Substitutions in a Nanobody Directed at an ArsR Family Regulator

The target is an ArsR family transcriptional regulator from Enterobacterales.

Target sequence: MIDDILTQDQCLVIVRSLNDYHGELNESVFQDCLEAYGHKVSRACVRVLLAWLAKQDLLRLDTLPGGYLVAHLCGSGQEVAEGRATVLGVKKPRRR

Starting nanobody, numbered sequentially along the chain: QVQLVESGGGLVQAEGSLRLSCLVSGDLFSYSLMGWYRQAPGKQREFVARILWRGKINYADSVRGRFTISKDNSKKTLYLQMGSLQPEDTAVYYCRLAGGGEYWGQGTQVTVSS

In silico complex, binder last:
């Protein structure tokens, strides 16, 4: 589904950001992180990306009161964020 | 419990400088997205600057080159150094700390006279 390299980079930003923040982030932070890395996307787009990543078992989503999302990193998502695993549709991290 | 206390606002002449401070109580300082937002009368709150956990910094285009965000982990304080201030920078400035939760300060007024 995600064949676009720009979207694959957005997914990588999401997974790495979640890893950087100890595995738990609300949806507004992902939009901020994406913007900081040059991706100006809507909140609706962020939600689509989060749903897809959850379907890949890289993270899990909770819906809090008020309807906004909080993501929790799965072990497989941590492996992808740290460059130890790859998932089709998520851009590979650059080597350091 | 996390509390954010802004200080350093005030009245300044155009082309002047101010430094805002945001003192963070609690343990989340080192592991949260931190940033500054502002709201002018009759306008929506807008992004000014943010610093990510890895130290990546992002500025709104309107302030790039004039404002500098930084933090001091030992003092648990976020800073915004504002230079070359213009009347359109007049606003209430808010400190934000976000992760799984979201926290805002009460704001500090910055007024730039022409």
């Amino acid at each position: 589904m995600i064949d676009d390299i720009l979207t694959q980079d957005q997914c990588l930003v999401i997974v790495r950001s979640l890893n950087d923040y100890h595995g738990e982030l609300n949806e507004s932070v992902f939009q901020d992180c994406l913007e900081a890395y040059g991706h100006k996307v809507s909140r609706a787009c962020v939600r689509v990306l989060l749903a897809w990543l959850a379907k890949q078992d890289l993270l899990r989503l909770d819906t809090l009161p008020g309807g906004y999302l909080v993501a929790h990193l799965c072990g497989s998502g941590q492996e992808v964020a740290e460059g130890r695993a790859t998932v089709l549709g998520v851009k590979k991290p650059r080597r350091r | 419990q996390v509390q954010l206390v802004e200080s350093g606002g005030g009245l300044v002449q155009a082309e002047g400088s101010l430094r805002l401070s945001c003192l963070v109580s609690g343990d989340l300082f080192s592991y949260s997205l931190m940033g500054w937002y502002r709201q002018a009368p009759g306008k929506q709150r807008e992004f000014v600057a943010r610093i990510l956990w890895r130290g990546k910094i992002n500025y709104a285009d309107s302030v790039r080159g004039r404002f500098t965000i930084s933090k001091d982990n030992s003092k648990k304080t976020l800073y915004l150094q504002m230079g070359s201030l213009q009347p359109e920078d007049t606003a209430v400035y808010y400190c934000r700390l976000a992760g799984g939760g979201e926290y805002w300060g009460q704001g500090t007024q910055v007024t730039v006279s022409s």

All structures and binding outcomes here are computed predictions, untested by experiment.

Round 1 introduces Ser32→Arg and Arg96→Pro into the starting nanobody, the initial working design. Ser32, in CDR1, grazes target Tyr21, while Arg96, in CDR3, forms a hydrogen bond with target Ser28 and a salt bridge with target Asp32. In this variant, the binder's predicted hold on the target is far weaker, and both substitutions are discarded. No reliable binding pose emerges. Proline cannot reproduce the arginine's polar bonds, a plausible cost, although the bulky new residue at 32 may also contribute.

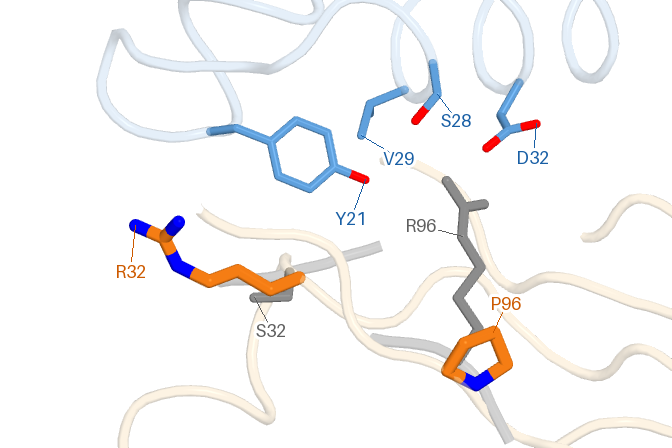
Arg96→Pro and Ser32→Arg, laid onto the earlier design's pose near target Tyr21, Ser28, Val29 and Asp32, with old side chains gray, new ones orange and target residues blue. Here and below, any dashes link polar atoms that lie close in one sampled model; some don't hold up in repeat predictions, and the text doesn't count them.

Round 2 combines Ala98→Leu and Gly100→Arg in CDR3. Ala98 lightly touches target Val29, and Gly100 skims target Glu24, Leu25, Asn26 and Val70. Carrying these substitutions, the binder is expected to attach much less firmly, and neither is kept. The complex cannot be modelled with confidence. Both side chains grow considerably, so one or both may crowd a loop that lies close to the target.

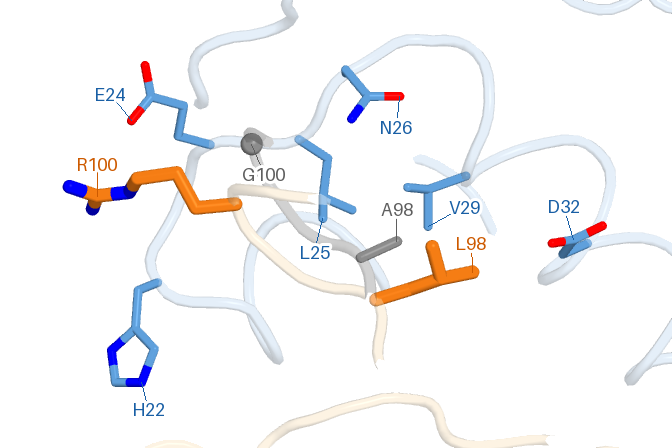
Gly100→Arg and Ala98→Leu near target Glu24, Leu25, Asn26 and Val29.

Round 3 pairs Leu33→Thr with Gly100→Pro. Leu33, in CDR1, rests against target Tyr21, Val29 and Asp32, whereas Gly100 makes only its glancing contacts. The pair renders the binder less potent at binding in the prediction, and is dropped. Again the pose is uncertain. Threonine offers less nonpolar surface than leucine, and proline restricts the backbone and removes its amide hydrogen; either could be responsible.

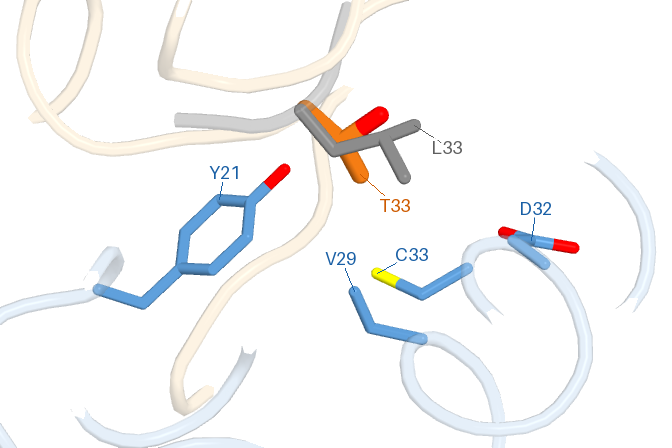
Leu33→Thr beside target Tyr21, Val29, Asp32 and Cys33.

Round 4 tests Asn58→Trp alone, at a CDR2 position that lies against Ala36 in a target helix. The variant's computed hold is much weaker, so Asn58 stays. With no dependable pose to inspect, the likeliest inference is that the large indole ring does not fit where asparagine meets the helix.

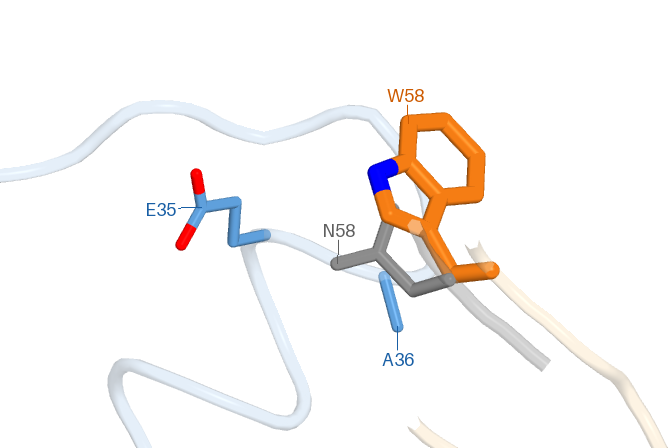
Asn58→Trp next to target Glu35 and Ala36.

Round 5 makes Ser32→Gly and Gly99→Ser. Ser32 brushes target Tyr21, and Gly99, in CDR3, uses its backbone to hydrogen-bond with target Asn26, including a main-chain pairing. With both changes, the binder is predicted to attach less firmly, and the working design remains the original. No trustworthy pose is available to explain the loss. Adding or removing a glycine alters a loop's flexibility, but the two effects cannot be separated.

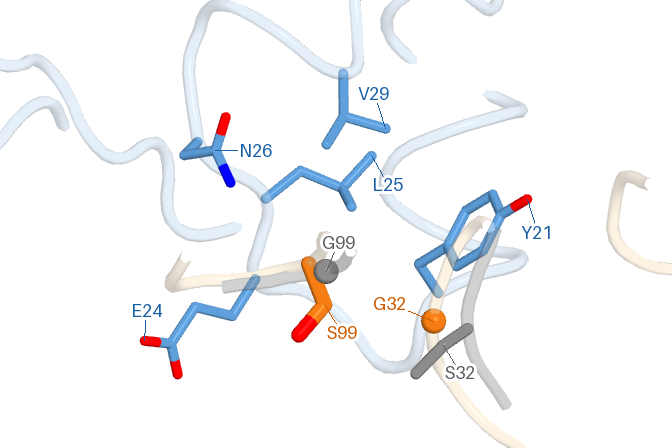
Gly99→Ser and Ser32→Gly near target Tyr21, Glu24, Leu25, Asn26 and Val29.

Round 6 makes the single substitution Gly99→Lys, at the residue whose backbone bonds to target Asn26. It renders the binder more potent in predicted binding and enters the working design. Lys99 preserves the backbone bonds, lies against target Tyr21, hydrogen-bonds to that residue's backbone and forms a salt bridge with target Glu24. The binder's Gly100 and Glu102 also gain hydrogen bonds to Asn26, although its Leu52 loses contact with target Tyr37. Lysine probably suits the site because its long hydrocarbon stem can pack while its charged tip reaches oxygen atoms on the target.

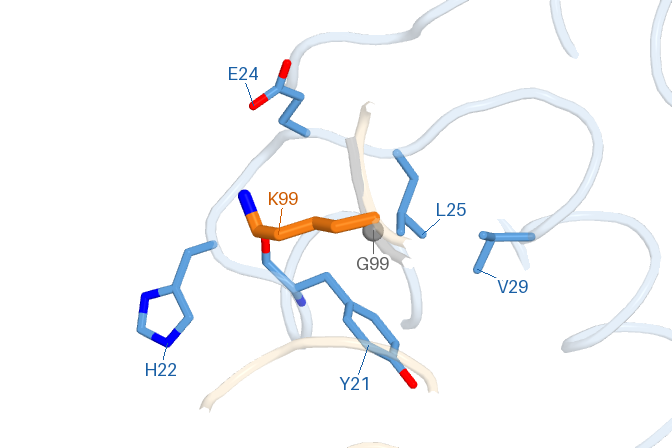
Gly99→Lys among target Tyr21, His22, Glu24, Leu25 and Val29.

Round 7 brings in Arg54→Tyr and Gly100→Val. Arg54, in CDR2, contacts target Asp20 and forms a salt bridge with it, while Gly100 has its backbone bond to target Asn26. In this variant, the modelled hold is stronger, and both substitutions are carried forward. Tyr54 still lies against Asp20, and Val100 keeps the backbone bond while adding packing with target Glu24 and Val70. The binder's Trp53 gains a hydrogen bond to the Asp20 backbone. The costs are the salt bridges of residues 54 and 99, the contact of Leu52 with target Ala36 and a bond from Glu102 to target Tyr68.

Valine may fill space that glycine leaves empty against the target's strands. Tyrosine may also relieve repulsion, since Arg54 sits near the like-charged target Arg16 in the starting model. Neither substitution can be credited alone.

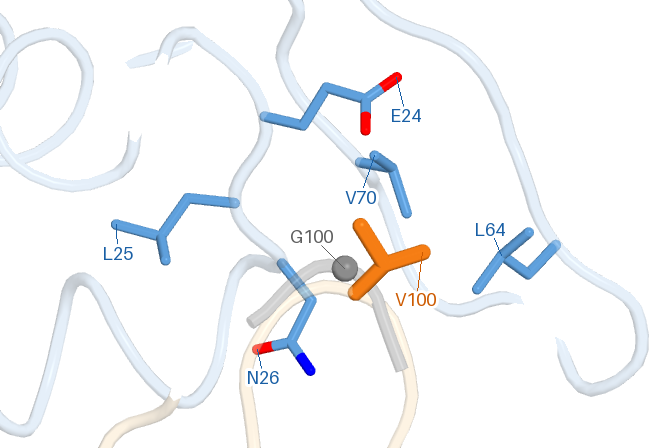
Gly100→Val against target Glu24, Leu25, Asn26, Leu64 and Val70.

Round 8 examines Trp53→Ala in CDR2. The tryptophan leans on target Tyr21 and His22, hydrogen-bonds to the backbone of target Asp20 and bonds through its own backbone to Tyr21. Carrying alanine, the binder is expected to attach more firmly, and the working design takes up the change. Ala53 gives up the His22 contact and the Asp20 hydrogen bond, but nestles against Asp20 and Tyr21 and retains the backbone bond. The binder's Leu52 regains target Ala36. A small side chain may let the loop seat more comfortably, though the contacts alone do not establish this.

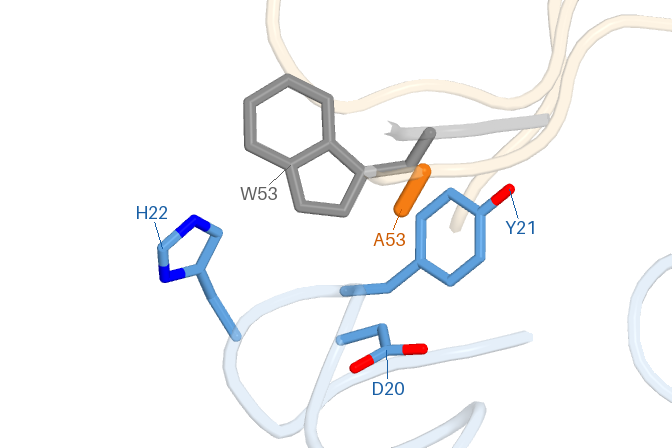
Trp53→Ala beside target Asp20, Tyr21 and His22.

Round 9 applies Arg50→Asn and Lys99→Asn. Arg50, in CDR2, lies against target Asp32 and forms salt bridges with both Asp32 and Glu35. Lys99 contacts target Tyr21 and Glu24 and bonds to the Tyr21 backbone and to Asn26. The substitutions render the binder less potent in computed binding and are set aside. Asn50 scarcely reaches Asp32, and Asn99 retains only the backbone bonds to Asn26. A new backbone bond from the binder's Gly101 to Asn26 does not compensate. Both replacements appear too short, and they remove positive charge from an acidic surface.

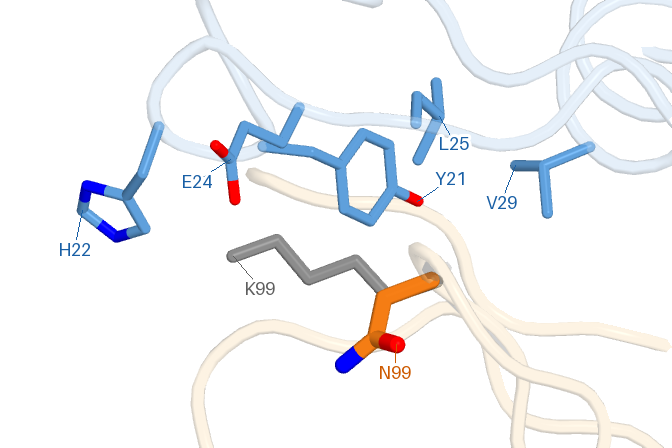
Lys99→Asn near target Tyr21, His22, Glu24, Leu25 and Val29.

Round 10 introduces Lys99→Tyr and Glu102→Tyr in CDR3. Lys99 engages target Tyr21, Glu24 and Asn26 as before, and Glu102 here hydrogen-bonds to target Asn26, Ser28 and Tyr68. The predicted hold of this variant is far weaker, and the working design is unchanged. Tyr99 keeps the Glu24 contact and backbone bonds but loses Tyr21. Tyr102 packs against all three of the glutamate's partners but no longer bonds to Tyr68. Aromatic bulk seems a poor exchange for these polar bonds, although the contacts do not fully explain so large a loss.

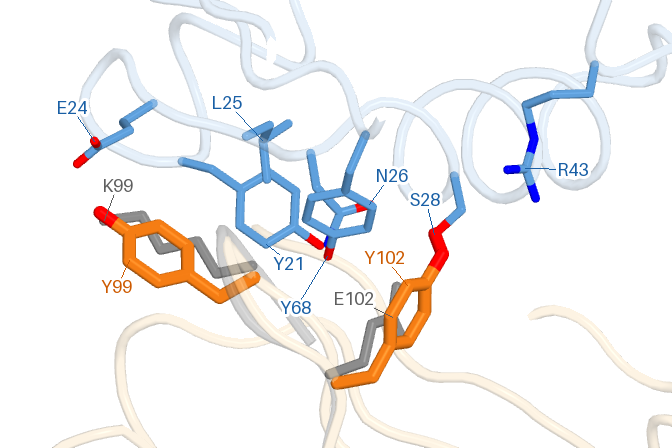
Lys99→Tyr and Glu102→Tyr with target Tyr21, Glu24, Asn26, Ser28 and Tyr68.

Round 11 makes Val100→Leu. The valine sits against target Glu24 and Val70, with its backbone bonded to Asn26. Carrying leucine, the binder is predicted to attach less firmly, so valine is retained. Leu100 keeps Glu24 and the backbone bond but trades Val70 for target Leu25, and the binder's Glu102 loses its bond to Asn26. Since both side chains are nonpolar, shape is the likely cause: the compact valine, branched close to the backbone, appears to fit better.

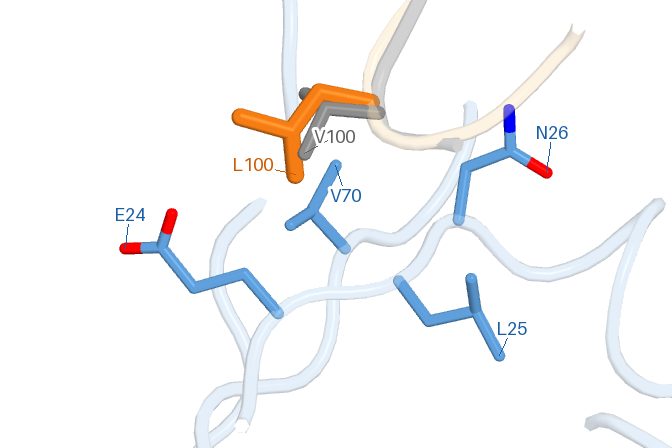
Val100→Leu beside target Glu24, Leu25, Asn26 and Val70.

Round 12 joins Arg50→Ile with Leu52→Arg in CDR2. Arg50 bridges to target Asp32 and Glu35, and Leu52 rests on target Cys33 and Ala36. Together they render the binder less potent in modelled binding, and neither is adopted. Ile50 makes only faint contact with Asp32, while Arg52 covers the same residues as leucine without forming a salt bridge. The binder's Lys56 loses target Ala36 and Tyr37, though Gly101 gains a backbone bond to target Asn26. As in round 9, the loss accompanies removal of Arg50, which suggests that its charge matters and cannot simply be moved along the loop.

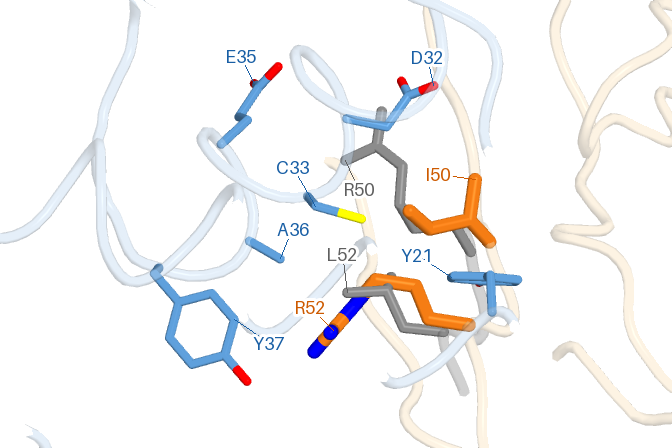
Leu52→Arg and Arg50→Ile facing target Asp32, Cys33, Glu35, Ala36 and Tyr37.

Round 13 takes Leu33→Thr by itself, replacing the side chain that touches target Tyr21, Val29 and Asp32. In the Leu33→Thr variant, the computed hold is weaker, and leucine stays. Thr33 forms a hydrogen bond with Tyr21 but loses the packing against all three residues, and the binder's Glu102 loses its bond to target Asn26. Nonpolar coverage appears to be worth more here than an added polar bond, which is consistent with round 3.

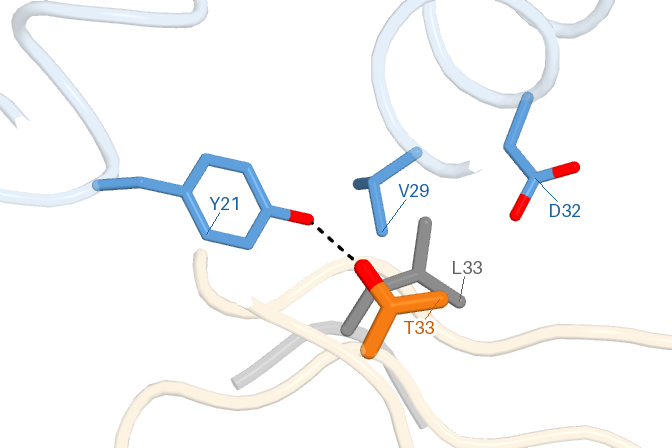
Leu33→Thr near target Tyr21, Val29 and Asp32.

Round 14 tries Ser32→Thr and Gly101→Tyr. Ser32 only brushes target Tyr21, and Gly101, in CDR3, only brushes target Asn26. Carrying both, the binder is expected to attach with about equal firmness, and the working design stays as it is. Thr32 remains marginal, while Tyr101 reaches target Leu64. That contact may be too peripheral to matter, or the two changes may offset each other.

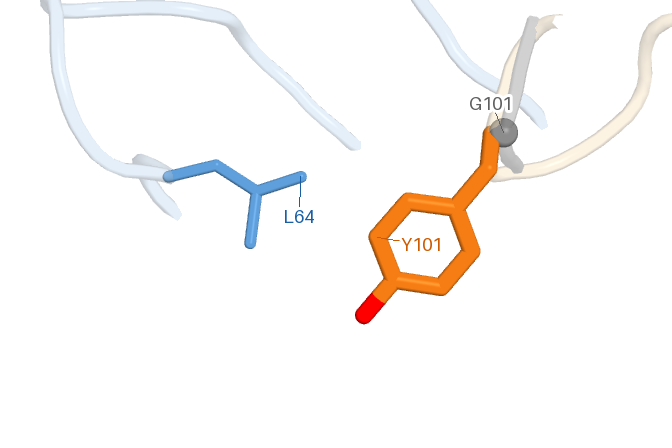
Gly101→Tyr beside target Leu64.

Round 15 combines Tyr31→Ile and Met34→Leu in CDR1. Tyr31 lies against target His22, and Met34 has no consistent contact with the target. The pair renders the binder more potent in predicted binding and joins the working design. Ile31 keeps the His22 contact, and Leu34 likewise stays clear of the target. The visible gain is elsewhere: the binder's Lys99 recovers its salt bridge with target Glu24 and adds a hydrogen bond to that residue's backbone. One or both substitutions may act indirectly, by adjusting how the loops sit.

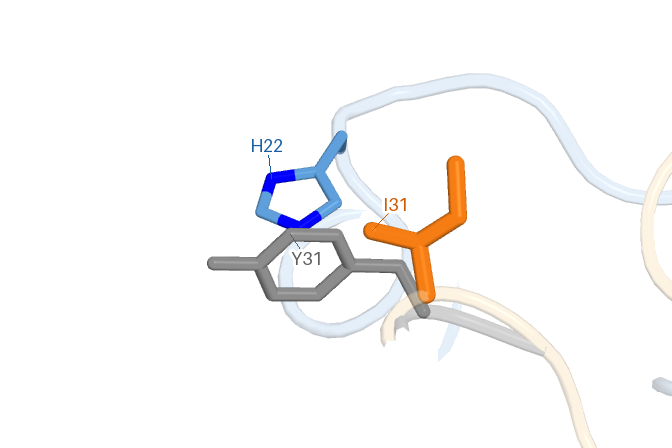
Tyr31→Ile against target His22.

Round 16 makes Lys99→Gly, restoring the starting residue. The lysine now lies against target Tyr21, bonds to the backbones of Tyr21 and Glu24, and has its Glu24 salt bridge and backbone bonds to Asn26. In this variant, the predicted hold is weaker, so lysine is kept. Gly99 preserves only the Asn26 bonds, and the binder's Glu102 loses its own bond to Asn26. A new contact between binder Tyr54 and the target's Arg96 does not make up the difference. Together with round 6, this points to the lysine side chain itself as the source of its benefit.

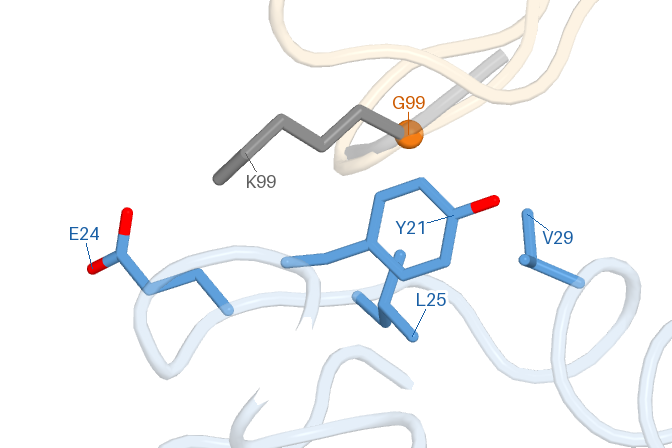
Lys99→Gly near target Tyr21, Glu24, Leu25 and Val29.

The best design overall is the one from round 15, carrying Tyr31→Ile, Met34→Leu, Trp53→Ala, Arg54→Tyr, Gly99→Lys and Gly100→Val. Its interface is modelled with confidence, and its predicted binding is far stronger than that of the starting nanobody.

Its sequence is: QVQLVESGGGLVQAEGSLRLSCLVSGDLFSISLLGWYRQAPGKQREFVARILAYGKINYADSVRGRFTISKDNSKKTLYLQMGSLQPEDTAVYYCRLAKVGEYWGQGTQVTVSS

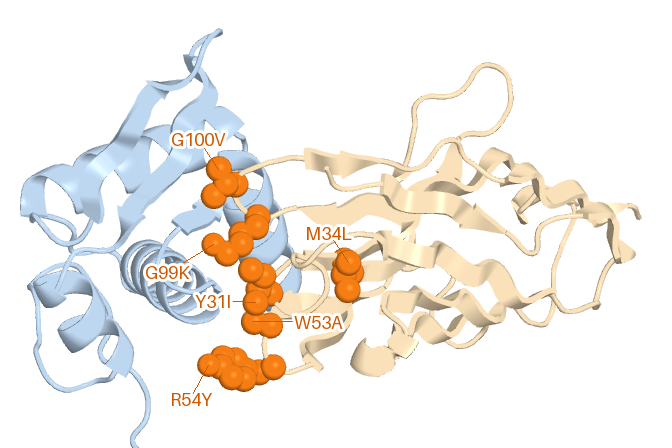
The whole final complex, with the target pale blue, the binder pale orange and the side chains that differ from the start as orange spheres.

For this target, the predictions favor long, positively charged binder side chains facing the acidic residues: Lys99 at target Glu24 and, on evidence from paired substitutions, Arg50 at Asp32 and Glu35 and Arg96 at Asp32. They favor a CDR3 backbone that bonds to target Asn26, with Glu102 bonding to Asn26, Ser28 and Tyr68. Nonpolar residues do best when sized to their sites, with leucine at binder position 33 over target Tyr21 and Val29, valine at 100 against target Val70, and alanine at 53 beside target Asp20 and Tyr21. Ile31, Leu34 and Tyr54 belong to the favored design, though their individual contributions are unresolved.

The predictions argue against tryptophan at binder position 58, leucine at 100, threonine at 33 and removal of the lysine at 99. Less certainly, they also disfavor losing the arginines at 50 and 96, placing proline in CDR3, or adding bulk at 98 and 102.